# Side-chain replacements in a minibinder against a bacterial glyoxalase

The surface of the bacterial glyoxalase covered by the binder consisted mostly of β-strands and their adjoining loops, with aliphatic and aromatic side chains interspersed with charged ones. The binder was a 66-residue miniprotein that faced this surface with three strands, a helix and several loops.

Target sequence: MTEPNTFIWNELVTPDQAAAGPFYSTLFGWERHEVDAGPLGTYTLFRQRGKDVAGMMNPTARDYAGSPPPRWIGHIAVADADATAAKVSELGGKVLEEPHDVPGVGRVGMFTDPAGGLVYVMQPEEGEP

Starting binder sequence: RYDRLVLKYVIAVPQKNGRVKLAFSFRVKGNPEEFHMVINPDDPKDVAEFSRLADAFIDRVLKELQ

Computed backbone of the complex, before any changes:
């Protein structure tokens, strides 16, 4: 991890990639690489000059429970996901996904701010100097 | 079908070449076992293997829930 407490990824959750994909490609000149994620549907990578700049995916079963509007969800790298999550409730937010180990990645959680804004946090896998 | 999936995360893992690998984590509702896999989305073999293994996992877990 290069710098904690910074955005490292953004992804759009939308039920209509066929509408959104061309929109962003035309608007920003992003190329698309569509990945067949099997039972999860298509994960689309937006690219610019050969670099992945953003993602797009279908709603999950959890997202369908409330039928939330399509939205971009940012991902912030943190030094300590558990410590970050512990502060969320104190600051008036709500932890939606407790920090959880993801093999090959690190610890990941999701929460809302007091106004309902969603964000993921990710603590990269522990490395020893 | 796949309406019983609970997606935990899809996470982009930055690589030095400016591309990402994708980490997927999900489970089937009613069963605590989670499926996890990291793939290189630019490698068709990784993508095909993910789809195959994810489907096999779901089929196995759904049978166990019966």
């Amino acid at each position: 991890m290069t710098e904690p407490n910074t955005f490292i990824w953004n992804e759009l959750v939308t039920p209509d990639q066929a509408a959104a994909g061309p929109f962003y490609s035309t608007l920003f000149g992003w190329e698309r690489h569509e990945v067949d994620a099997g039972p999860l549907g298509t994960y689309t990578l937006f690219r610019q000059r050969g670099k992945d700049v953003a993602g797009m995916m279908n709603p999950t079963a959890r997202d369908y429970a409330g039928s939330p509007p399509p939205r971009w969800i940012g991902h912030i790298a943190v030094a300590d996901a558990d410590a970050t999550a512990a502060k969320v409730s104190e600051l008036g937010g709500k932890v939606l996904e407790e920090p959880h180990d993801v093999p090959g990645v690190g610890r990941v959680g999701m929460f809302t701010d007091p106004a309902g804004g969603l964000v993921y946090v990710m603590q990269p896998e522990e490395g020893e100097p | 079908r796949y309406d019983r999936l609970v997606l935990k995360y899809v996470i982009a893992v930055p690589q030095k070449n400016g591309r990402v690998k994708l980490a997927f984590s999900f489970r089937v509702k009613g069963n605590p076992e989670e499926f996890h896999m990291v793939i290189n989305p630019d490698d068709p073999k990784d993508v095909a293997e993910f789809s195959r293994l994810a489907d096999a996992f779901i089929d196995r877990v759904l049978k166990e829930l019966q």

All structures and outcomes described here were computed, and none was measured in an assay. Each design was built on and compared with the baseline, meaning the best design up to that point.

## 1. V to I at position 10 and S to N at position 51

Binder V10, in the first strand, lay against target Y43 and M57, while S51, in the helix, grazed target G38. In summary, the pair was a predicted improvement, and it became the baseline.

I10 kept the same partners, and N51 hydrogen-bonded to the backbone of target D36 and G38. Fuller hydrophobic packing or the amide's longer reach may have helped, but neither replacement was tested alone.

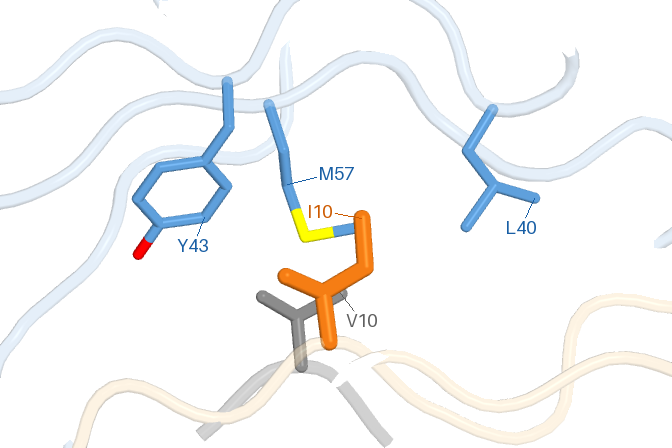
V to I at binder position 10, with the old side chain in gray, the new one in orange and target L40, Y43 and M57 in blue. Dashes in these pictures mark polar contacts in a single prediction; only those that persist from model to model count as bonds in the text.

## 2. V to D at position 38

Binder V38, in the third strand, made only glancing contact with target P103 and G104. Predicted affinity after the replacement was essentially unchanged, and the baseline was retained.

D38 remained just as peripheral, which may explain why a charge was tolerated. Elsewhere, binder K21 gained a hydrogen bond to the target G104 backbone, and binder P41 lost contact with target V35.

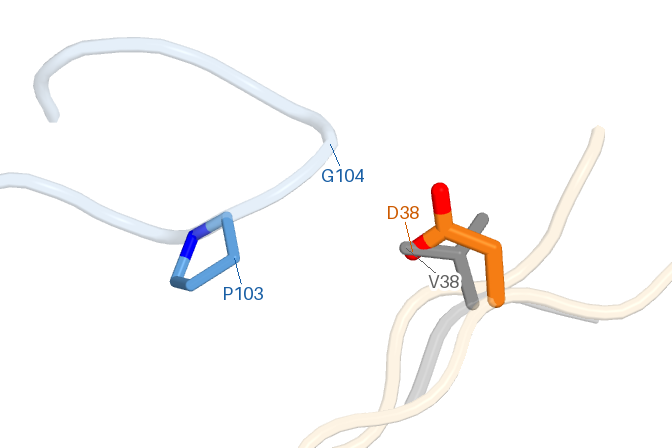
V to D at binder position 38, beside target P103 and G104.

## 3. Y to W at position 9 and P to M at position 41

Binder Y9, in the first strand, rested on target V102. The binder's loop residue P41 touched target V35 and L45 and hydrogen-bonded through its backbone to H33. With these replacements, the modelled hold on the target loosened greatly, and neither was kept.

W9 contacted target H100 and V102, and M41 preserved the proline's contacts, although binder N51 lost its bond to target D36. The contacts did not readily explain so large a drop. Removing proline may have made the loop too flexible, but the tryptophan could also have contributed.

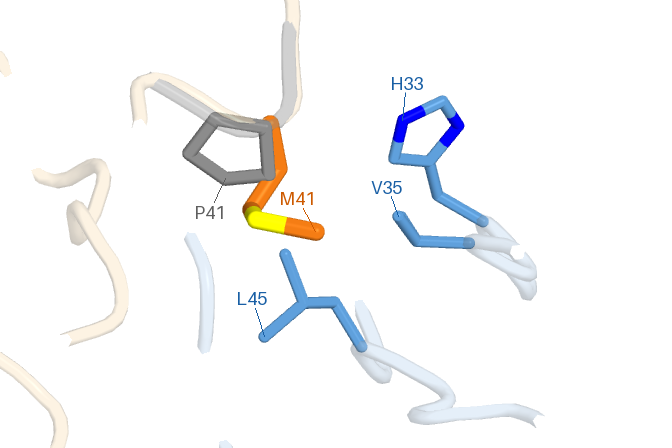
P to M at binder position 41, with target H33, V35 and L45.

## 4. Y to R at position 9

Binder Y9, which leaned on target V102, was next replaced alone. When it came to this replacement, predicted binding got better, and R9 was carried forward.

R9 formed a salt bridge with target E97 and a hydrogen bond with H100. A long, positively charged side chain probably suited these polar partners better than an aromatic ring did. Nearby, binder K8 took over from L7 in contacting target L40 and T60.

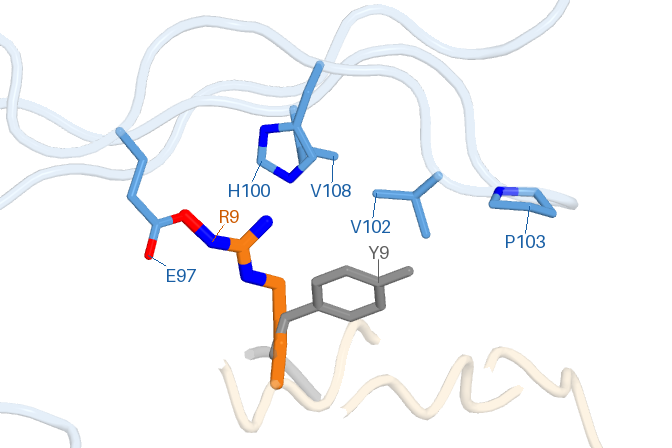
Y to R at binder position 9, with target E97, H100, V102, P103 and V108.

## 5. V to I at position 47

Binder V47, in the helix, sat against target V35. Against the baseline, the isoleucine variant roughly tied on predicted affinity and was not adopted.

I47 touched the same valine and found no further partner, so the extra methylene group apparently added little.

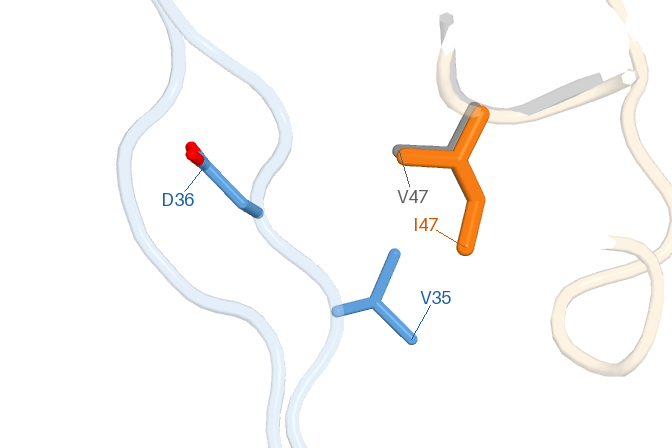
V to I at binder position 47, near target V35 and D36.

## 6. V to R at position 20

Binder V20, in the second strand, contacted target W9, L45 and D52, and its backbone hydrogen-bonded to D52. Overall, the replacement was a neutral change in the predictions, and valine stayed.

R20 kept the W9 and D52 interactions and bonded to the target I8 backbone, but no longer touched L45. Binder V13 also lost contact with target V105, so gains and losses may have cancelled.

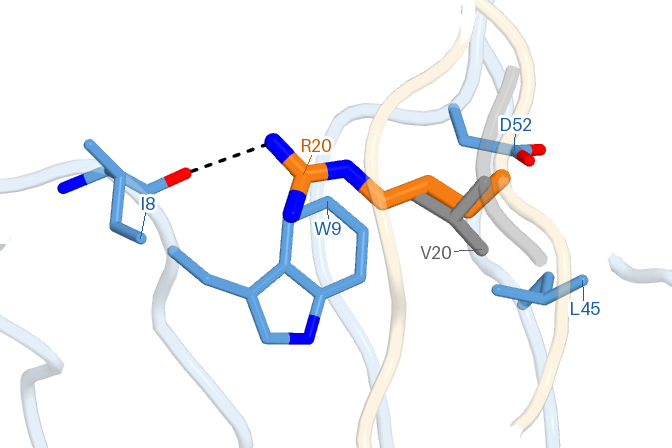
V to R at binder position 20, among target I8, W9, L45 and D52.

## 7. F to Y at position 50

Binder F50, in the helix, lay over target A37 and P39. Computed affinity for the target improved after the replacement, and Y50 joined the baseline.

The ring stayed on A37 and gained a hydrogen bond to that residue's backbone, while binder F26 picked up contact with target P39. The added hydroxyl probably helped by satisfying a backbone polar group right beside the ring.

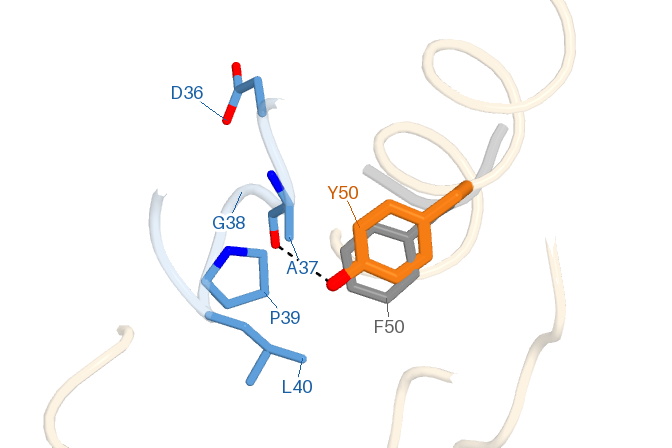
F to Y at binder position 50, along target D36, A37, G38, P39 and L40.

## 8. K to M at position 16

Binder K16, in a loop, only brushed target E128. With methionine there, the expected hold on the target was about the same, and the baseline stood.

M16 settled against target P129, the C-terminal residue. Chain ends are often mobile, so this contact may have been worth little.

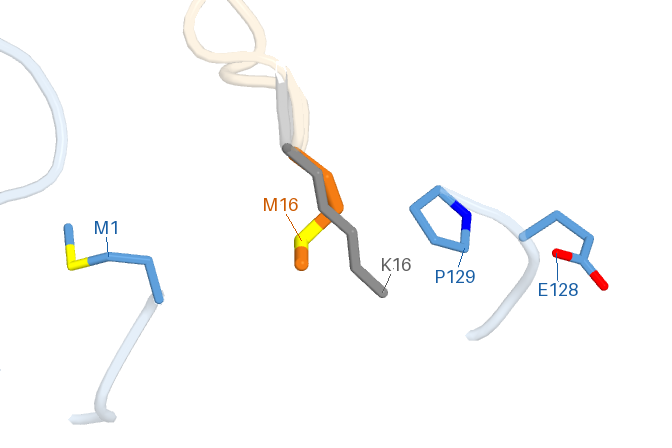
K to M at binder position 16, near target M1, E128 and P129.

## 9. P to T at position 41

Binder P41 touched target L45 and made a backbone hydrogen bond to target H33. With threonine in its place, predicted binding got far worse, and proline was retained.

T41 still met L45 but hydrogen-bonded to target R47 instead of H33. Farther away, binder K8 and I10 lost contact with target L40, and F26 with target P39. Both designs lacking this proline fared very poorly, suggesting that its rigid ring held the loop in a shape that seated the binder well.

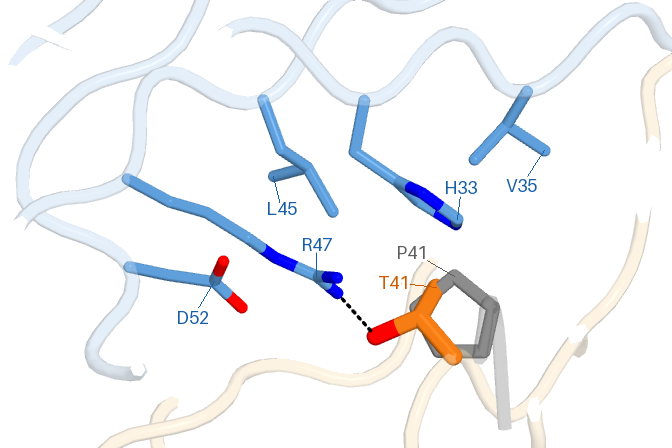
P to T at binder position 41, with target H33, V35, L45, R47 and D52.

## 10. L to G at position 7 and K to E at position 8

In the loop before the first strand, binder L7 had no persistent target contact, and K8 lay against target L40. The double variant was about level with the baseline on predicted affinity and was set aside.

G7 skimmed target R62, while E8 touched target L40 and T60 and hydrogen-bonded through its backbone to R62. This loop seemed adaptable enough to absorb a lost side chain and a charge reversal together.

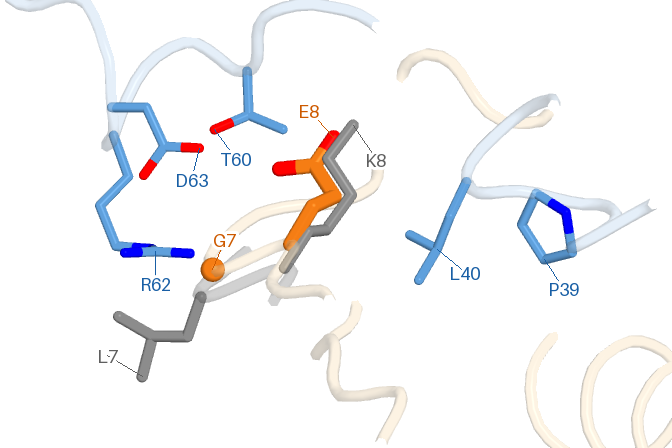
L to G at binder position 7 and K to E at position 8, with target P39, L40, T60, R62 and D63.

## 11. Y to K at position 2 and R to K at position 19

Binder Y2, near the N terminus, covered target G38 and P39. Binder R19, in the second strand, touched target G50, D52 and the like-charged R47, and bonded to the G50 backbone. Taken together, the replacements were predicted to be neutral, and neither was kept.

K2 retained only P39. K19 touched D52 and stayed near R47, leaving the like-charge pairing in place. The contacts given up were probably of modest value.

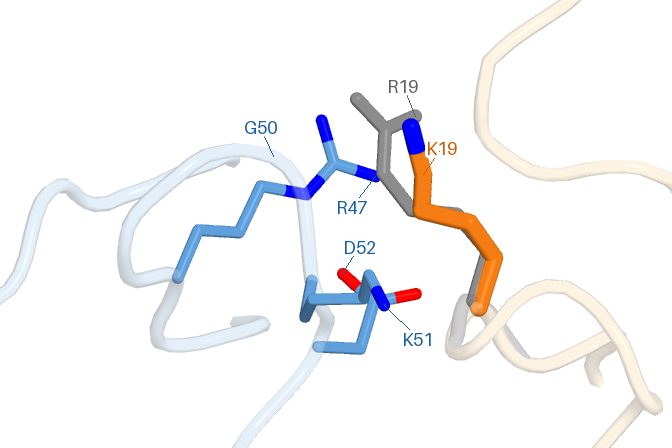
R to K at binder position 19, with target R47, G50, K51 and D52.

## 12. F to Y at position 24

Binder F24, in the second strand, nestled against target A37 and L40. Predicted affinity after the replacement was reduced, so phenylalanine stayed.

Y24 had the same partners, and the contacts alone did not account for the decline. Unlike Y50, it made no hydrogen bond to the target, so its hydroxyl may have been shielded from water without compensation.

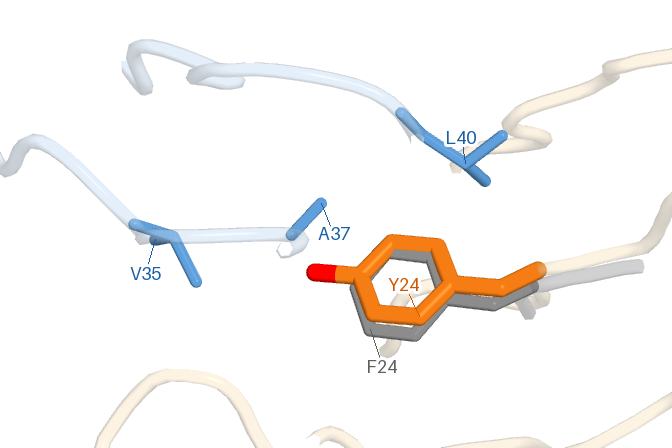
F to Y at binder position 24, beside target V35, A37 and L40.

## 13. K to R at position 16

Binder K16 had only marginal contact with target E128. With arginine, the modelled hold on the target was practically unchanged, and lysine remained.

R16 lightly touched target M1 and P129. Together with the methionine result, this suggested that the position contributed little to the interface.

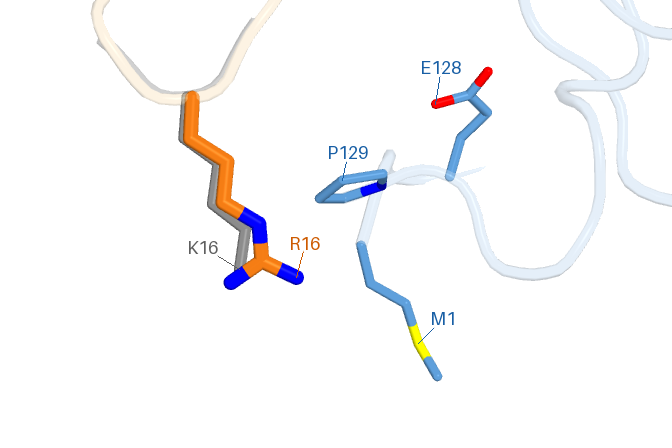
K to R at binder position 16, near target M1, E128 and P129.

## 14. R to K at position 19

Binder R19, which contacted target R47, G50 and D52, was now replaced on its own. Predicted binding stayed about where it was, and the baseline was kept.

As in design 11, K19 touched D52, remained close to R47 and lacked the hydrogen bond to the G50 backbone. That bond therefore appeared dispensable.

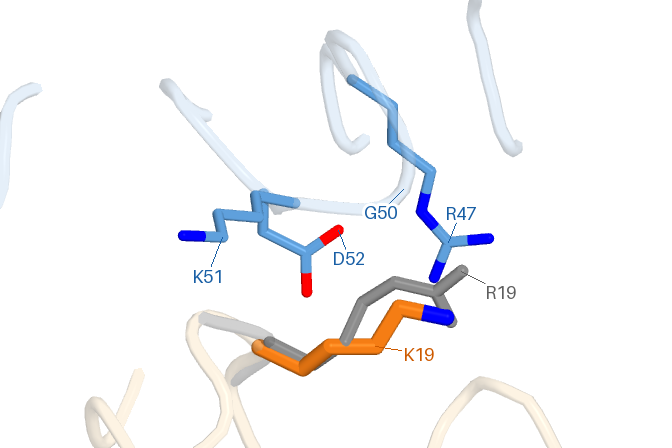
R to K at binder position 19, beside target R47, G50, K51 and D52.

## 15. I to F at position 10 and Q to V at position 15

In the first strand, binder I10 fitted against target L40, Y43 and M57, whereas Q15 had no lasting contact. Against the baseline, this variant lost on predicted affinity and was dropped.

F10 reached target A37 in addition to the earlier partners, and V15 stayed clear of the target. The ring may have been too bulky for the site, although an effect of V15 on the binder's own strand could not be excluded.

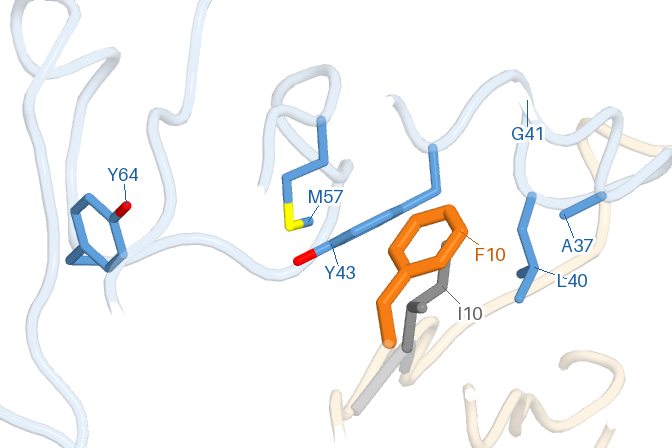
I to F at binder position 10, among target A37, L40, G41, Y43, M57 and Y64.

## 16. L to Q at position 5 and A to G at position 12

Binder L5, in a loop, touched target P39, and A12, in the first strand, rested on target W9. In summary, the pair was a predicted setback and was not carried forward.

Q5 made no stable contact, and G12 only grazed target W9 and Y43. Binder I11 and V13 also lost contact with target V102 and V105, respectively. New backbone hydrogen bonds to target A61 apparently did not offset the lost nonpolar packing or a more flexible strand, though the effects of the two replacements were not separated.

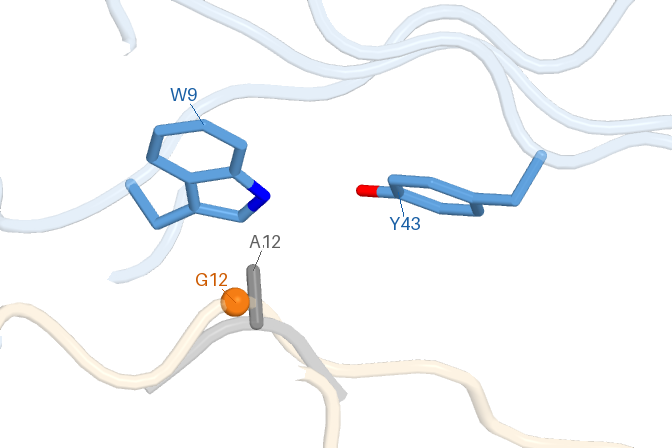
A to G at binder position 12, with target W9 and Y43.

## The best design and what the predictions favored

Design 7 was the best overall and was predicted to bind far better than the starting design. It carried Y to R at position 9, V to I at position 10, F to Y at position 50 and S to N at position 51.

Final binder sequence: RYDRLVLKRIIAVPQKNGRVKLAFSFRVKGNPEEFHMVINPDDPKDVAEYNRLADAFIDRVLKELQ

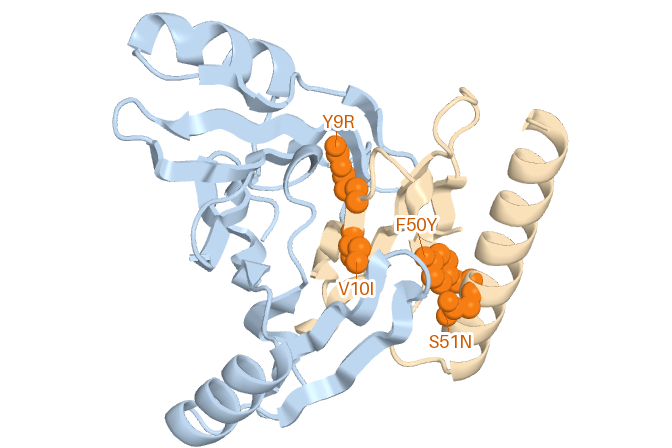
The whole final complex, with the target in pale blue, the binder in pale orange and the side chains that differ from the start as orange spheres.

The predictions favored a nonpolar core of closely fitted side chains. Binder I10 met target L40, Y43 and M57, and binder F24 met target A37 and L40. Binder A12 and V20 lay on target W9, L5 on target P39, and I11, which was never varied, on target V102, V105 and V108.

Around this core, they favored polar groups with a definite partner: arginine at binder position 9 for target E97 and H100, and tyrosine at position 50 for the target A37 backbone. Asparagine at position 51, bonded to the target D36 and G38 backbone, was favored in combination with I10. The replacements tried at binder positions 2, 7, 8, 16, 19, 20, 38 and 47 made little difference, even when they added contacts.

The predictions weighed most heavily against removing the proline at binder position 41. They also disfavored a hydroxyl on the ring at position 24, phenylalanine at 10 combined with valine at 15, and the joint loss of the nonpolar side chains at 5 and 12.